Researcher: Which surface of the target does this nanobody cover?

Modeller: It covers a patch of strands, flanking loops and a short helical stretch on a DUF4313 domain-containing protein from Candidatus Borkfalkia. All the structures and binding outcomes here are computed, not measured.

Researcher: The target sequence is: MISVRFFLKEGYPVSCELKDGENVFFGGVTAQGEFFCEKGVPYPEMMLRALVNKCMDGRIPVLFARDEWGVDLARFGFEREGGKYACPRERLRLPHDCEKAP

The starting nanobody is: EVQLVESGGGLVQPGGSLRLSCAASGVTGRILYQGWFRQAPGKGREFVATHSTIGGRGRTNYADSVKGRFTISRDNAGNSVYLQMNSLRAEDTAVYYCLFLINTDLEKPIFQQYWGQGTQVTVSS

This is the structural model for those sequences.
Amino acid sequence: MISVRFFLKEGYPVSCELKDGENVFFGGVTAQGEFFCEKGVPYPEMMLRALVNKCMDGRIPVLFARDEWGVDLARFGFEREGGKYACPRERLRLPHDCEKAP
Amino acid sequence: EVQLVESGGGLVQPGGSLRLSCAASGVTGRILYQGWFRQAPGKGREFVATHSTIGGRGRTNYADSVKGRFTISRDNAGNSVYLQMNSLRAEDTAVYYCLFLINTDLEKPIFQQYWGQGTQVTVSS
Repeated sequence: MISVRFFLKEGYPVSCELKDGENVFFGGVTAQGEFFCEKGVPYPEMMLRALVNKCMDGRIPVLFARDEWGVDLARFGFEREGGKYACPRERLRLPHDCEKAP
Repeated sequence: EVQLVESGGGLVQPGGSLRLSCAASGVTGRILYQGWFRQAPGKGREFVATHSTIGGRGRTNYADSVKGRFTISRDNAGNSVYLQMNSLRAEDTAVYYCLFLINTDLEKPIFQQYWGQGTQVTVSS
């Protein structure tokens, strides 16, 4: 059973947990707008969709992602800038197939 | 140290115009994103108009509520950004803030956000 839920974590405006059976994985966005997830997240797009959706309603003006999530970040509005990806909040988007996401 | 100074706010009648300016000093590095946000009483700070060069492409974006009425522009160096506000309405009343996002160390990179102190715009009869 796969699920994602949000929770409050000090220092992280957005935090979520992806549960895959007995295994639990954390992801979040720092106050500076940096997306992160634990190494080995089995469904990184599911977590990314949840975090992006929350940020679209948030107050962080520009979001960043350092690493390959195993997901095409461009689909969510990110573009390469140096060794990172960046996206202004107003350009974040969810791919149109989002009705199948959790 | 980067410092942003907004100016041009004030009291104006509905239908009037104002031009906001934001001048940045101490900029070292590459300006990636800049523009204007506003915060009305009792509301969160919202996007108004921005210019981005993230990914190497210049892009201008406007909030739906201001399209056709507001125009963002920049000087050639990008150290100053402007907001021309035409056909002002009561709902445009807010404190307007400018924002610059700068890559201050091109090799790492290091992205830093700088906000101005805000300038009040009041649209009232």

Numbering runs sequentially along each chain, not by an antibody scheme. Is the nanobody's R59T/P109L variant predicted to bind worse?

Modeller: No, about equally, so the start remains the working design. In CDR2, threonine gives up the salt bridge to target E79 but removes a positive charge near target R91. In CDR3, leucine extends proline's contact with target K84 to G82 and G83 and adds a backbone hydrogen bond. Gains and losses may cancel.

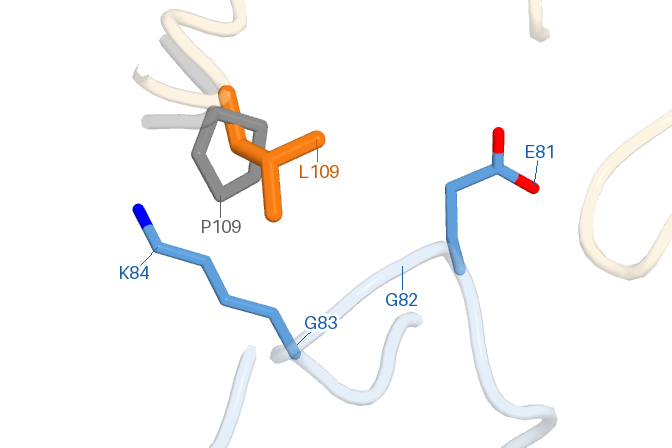
P109L beside target E81, G82, G83 and K84, with the old side chain gray, the new one orange and target residues blue. Dashes in these pictures mark polar contacts in a single prediction; the text follows the consensus of the predictions, so the two can differ.

Researcher: Does predicted binding rise after G55Y?

Modeller: No, it falls sharply. This CDR2 glycine hydrogen-bonds through its backbone to target E81. The variant has no reliable modelled placement, perhaps because a ring cannot fit where the backbone approaches so closely.

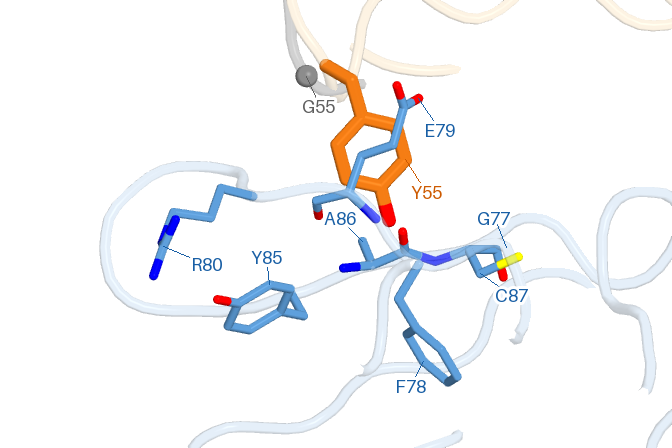
G55Y laid onto the earlier pose, near target E79, R80 and A86.

Researcher: What does I54F/G55S do to predicted affinity?

Modeller: It leaves it about where it is, so neither CDR2 substitution is kept. Phenylalanine retains isoleucine's contacts with target A86 and P88 and reaches E79 and E81. Serine preserves the backbone bond to target E81 and adds a hydrogen bond to the R80 backbone. Extra contacts need not mean a better design.

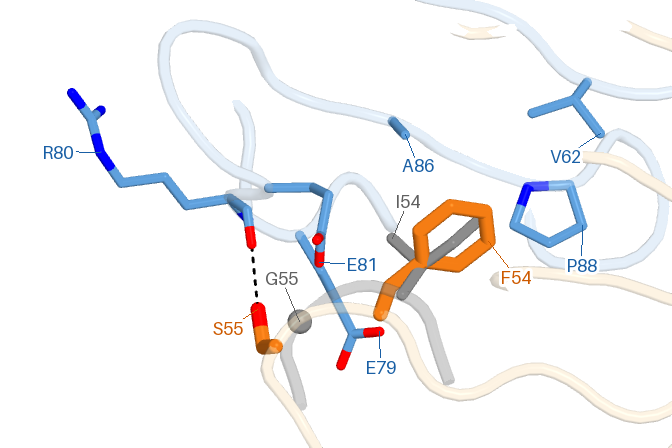
I54F/G55S with target E79, R80, E81, A86 and P88.

Researcher: How would L99R change engagement with the target?

Modeller: It greatly weakens predicted engagement. This CDR3 leucine rests against target P61, while the arginine variant finds no dependable pose. A long, charged side chain probably suits that nonpolar ring poorly.

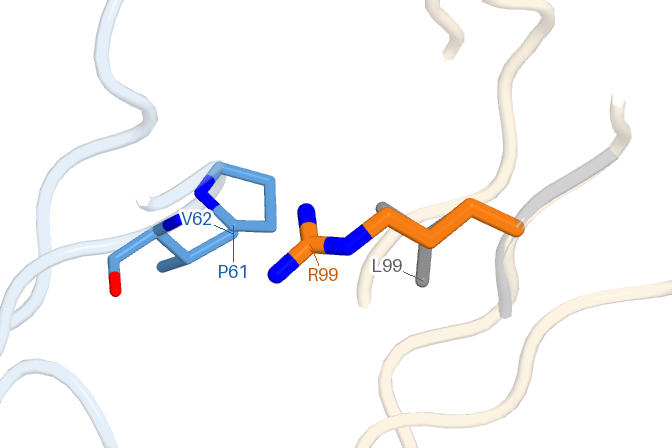
L99R laid onto the earlier pose, beside target P61 and V62.

Researcher: What happens if we go with L101F?

Modeller: Predicted binding improves, and this becomes the working design. Both side chains at this CDR3 position touch target V62 and F64, but the aromatic ring may fill that hydrophobic patch better. Elsewhere, binder P109 gains contact with target G83 and a backbone hydrogen bond to K84, while binder N61 loses contact with target R91.

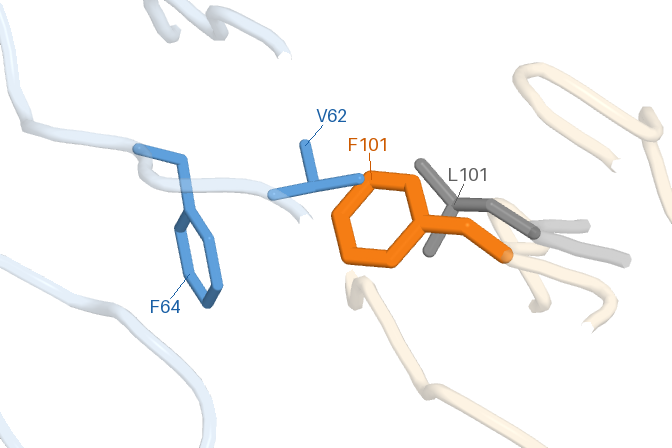
L101F against target V62 and F64.

Researcher: Is binding expected to be better after L32W, or not?

Modeller: Not better; it is predicted to be far worse. In CDR1, leucine touches target E81, whereas tryptophan also reaches V62, F64 and A86. However, binder G55 loses its bond to target E81, bonding to the R80 backbone instead, and binder W115 leaves target P61. The bulky ring seems to displace its neighbours.

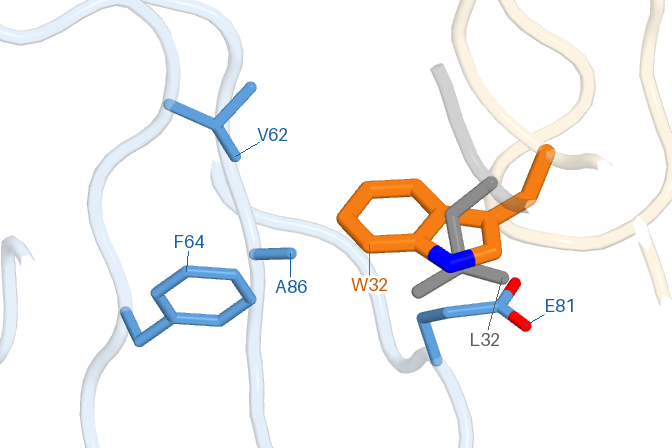
L32W among target V62, F64, E81 and A86.

Researcher: Is the R59Y variant going to bind worse?

Modeller: No, about equally in the predictions, and it is not adopted. Tyrosine still lies against target R91, losing both the E79 salt bridge and the like-charge pairing with R91. Arginine's attraction and repulsion may roughly offset each other.

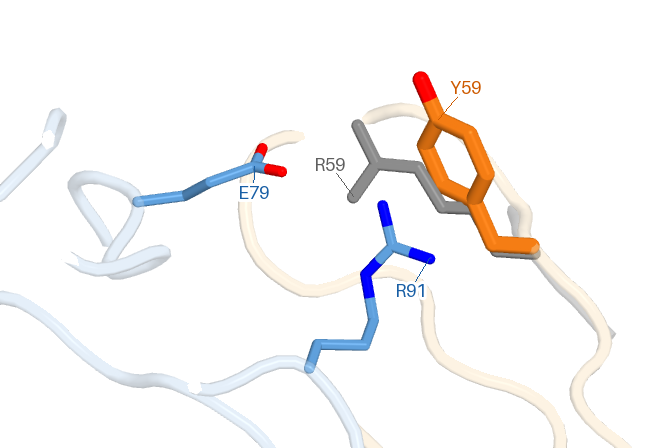
R59Y with target E79 and R91.

Researcher: Tell me whether binding rises after R30K.

Modeller: No, predicted binding stays flat, so R30 remains. Lysine keeps this CDR1 position's salt bridge to target E81, suggesting that either positive charge serves, although binder P109 loses its backbone bond to target K84.

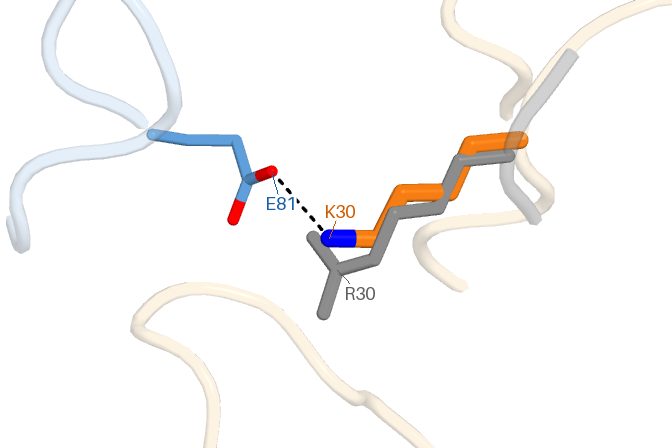
R30K beside target E81.

Researcher: What does S52L do to affinity?

Modeller: It reduces predicted affinity. This CDR2 serine only grazes target P88. Leucine makes fuller contact, but the hydrogen bonds from binder T50 to target E90 and from binder P109 to target K84 disappear, as does binder R59's packing against target R91. The added bulk may nudge the surfaces out of alignment.

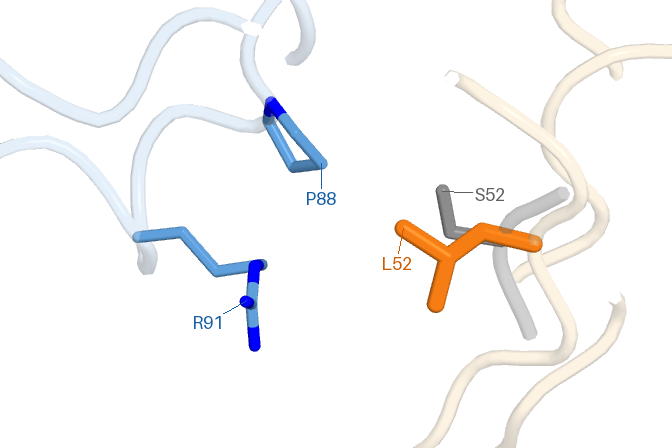
S52L near target P88 and R91.

Researcher: How would F111W change engagement?

Modeller: It weakens modelled engagement. This CDR3 phenylalanine sits against target F64, E81 and K84, and tryptophan trades K84 for A86. Binder F101 also loses target F64, and binder P109 loses its contact with target G83 and its bond to K84. The larger ring probably crowds the loop.

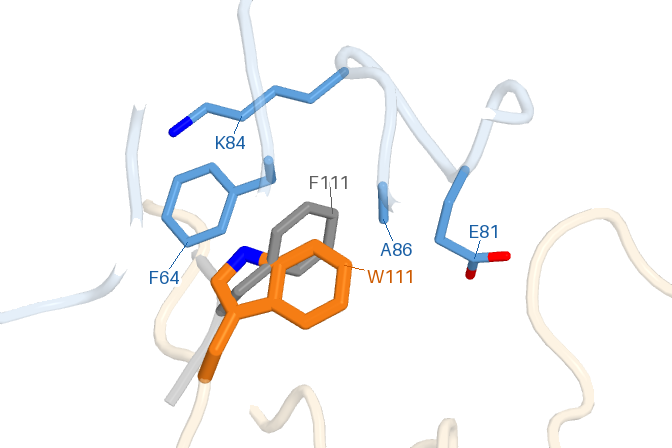
F111W with target F64, E81, K84 and A86.

Researcher: What happens to binding with L99D?

Modeller: It gets much weaker in the prediction. Aspartate touches target P61 just as leucine does, so the contacts alone don't explain it. Burying a charge is costly, which would also fit the result for arginine here.

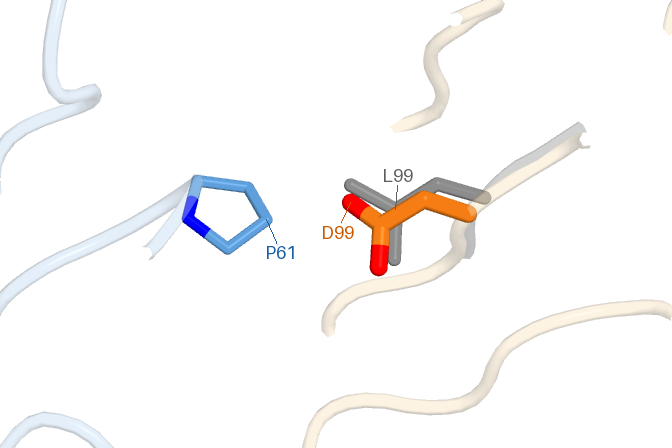
L99D beside target P61.

Researcher: Is predicted binding better after R59I/F111W, or not?

Modeller: No, it's worse. Isoleucine keeps contact with target R91 without the E79 salt bridge, and tryptophan this time retains phenylalanine's partners. But binder P109 shifts from target K84 toward G82, binder W115 leaves target P61, and binder R57 approaches the like charge of target R91. Since F111W alone also does worse, it is the likelier cause.

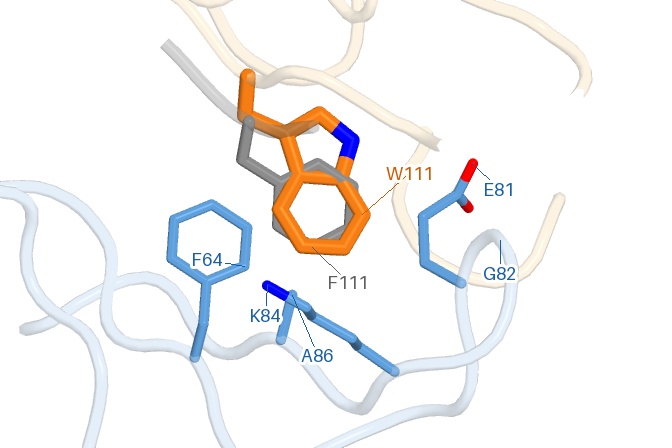
F111W in the double variant, with target F64, E81, G82, K84 and A86.

Researcher: Is the T50L/F111L variant going to bind worse?

Modeller: Yes, the prediction is far worse, with no trustworthy pose. Leucine cannot reproduce the hydrogen bond from CDR2's T50 to target E90, and at 111 it offers less surface than phenylalanine to target F64, E81 and K84. Either substitution, or both, could be responsible.

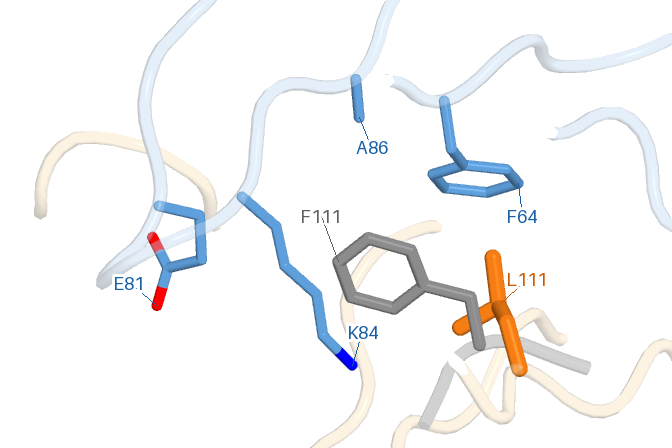
F111L with target F64, E81, K84 and A86.

Researcher: Does binding rise after Y33A/S52R?

Modeller: No, computed binding falls steeply, and the binder's placement is uncertain. Alanine removes the CDR1 tyrosine that covers target V62, P88 and E90 and hydrogen-bonds to E90. Arginine adds bulk and charge where serine just brushes target P88. Lost packing and crowding are both plausible, and this pair cannot separate them.

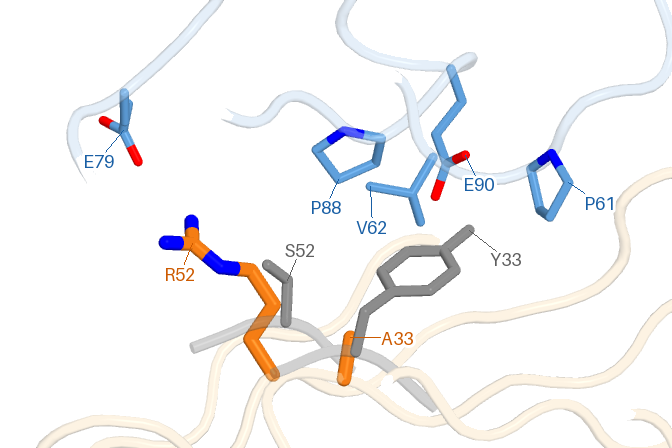
Y33A/S52R laid onto the earlier pose, with target P61, V62, E79, P88 and E90.

Researcher: What does I54Y/G55R do to affinity?

Modeller: It greatly reduces predicted affinity. Binder position 54 leaves target A86 and P88 for E79, while arginine hardly reaches target R80 and lacks glycine's bond to E81. Binder N103 picks up target E81, but binder F101 and P109 lose target F64 and G83, respectively. Bulk at 55 is a reasonable suspect given G55Y, though tyrosine may contribute.

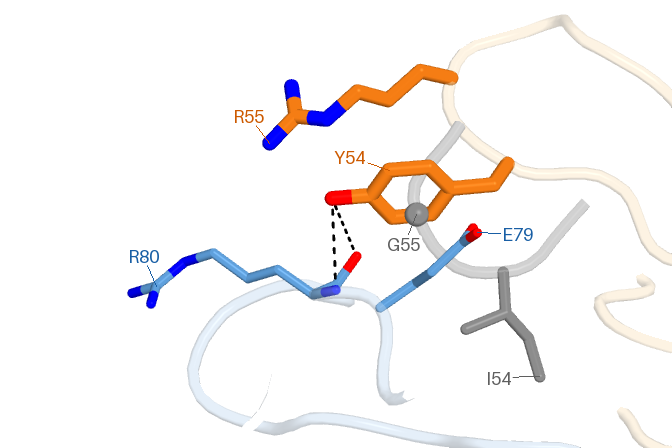
I54Y/G55R near target E79 and R80, with the old binder laid onto the new pose.

Researcher: How would Y33L/Q113H change engagement?

Modeller: It strengthens predicted engagement, and both substitutions join the working design. Leucine keeps tyrosine's nonpolar contacts with target V62 and P88 while giving up E90. In CDR3, histidine retains glutamine's contact with target P61, adds V62 and hydrogen-bonds to its backbone. Binder P109 trades target G83 for G82 and loses its bond to K84. The fit around target V62 may be better, but neither substitution can take the credit alone.

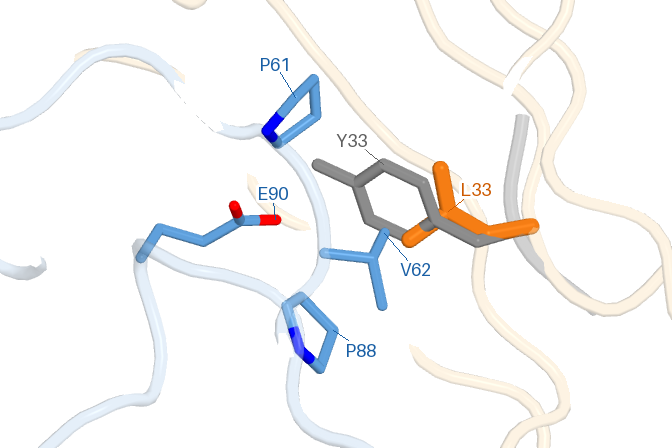
Y33L with target P61, V62, P88 and E90.

Researcher: Which design is best overall?

Modeller: The one carrying Y33L/L101F/Q113H, which has a confidently modelled interface and is predicted to bind far better than the start. Its sequence is: EVQLVESGGGLVQPGGSLRLSCAASGVTGRILLQGWFRQAPGKGREFVATHSTIGGRGRTNYADSVKGRFTISRDNAGNSVYLQMNSLRAEDTAVYYCLFFINTDLEKPIFQHYWGQGTQVTVSS

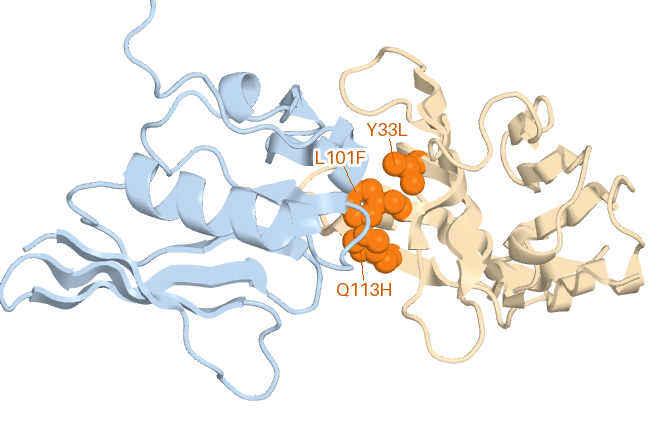
The final complex, with the target pale blue, the binder pale orange and the Y33L/L101F/Q113H side chains as orange spheres.

Researcher: What does this target want from a binder?

Modeller: The predictions favor well-fitted, largely nonpolar cover for target P61, V62, F64, A86 and P88. On the binder, that means leucine at 33 and 99, phenylalanine at 101 and 111, a hydrophobic residue at 54, and histidine at 113 reaching the target backbone, though L33 and H113 are supported only as a pair. The favored design also keeps hydrogen bonds from binder T50 to target E90 and from binder G55 to target E81, with a positive charge at binder position 30. Position 59 appears tolerant.

The predictions argue against charge at binder position 99, large side chains at 52 and 55, and tryptophan at 32 or 111. They favor added size only where it leaves the neighbouring contacts largely intact.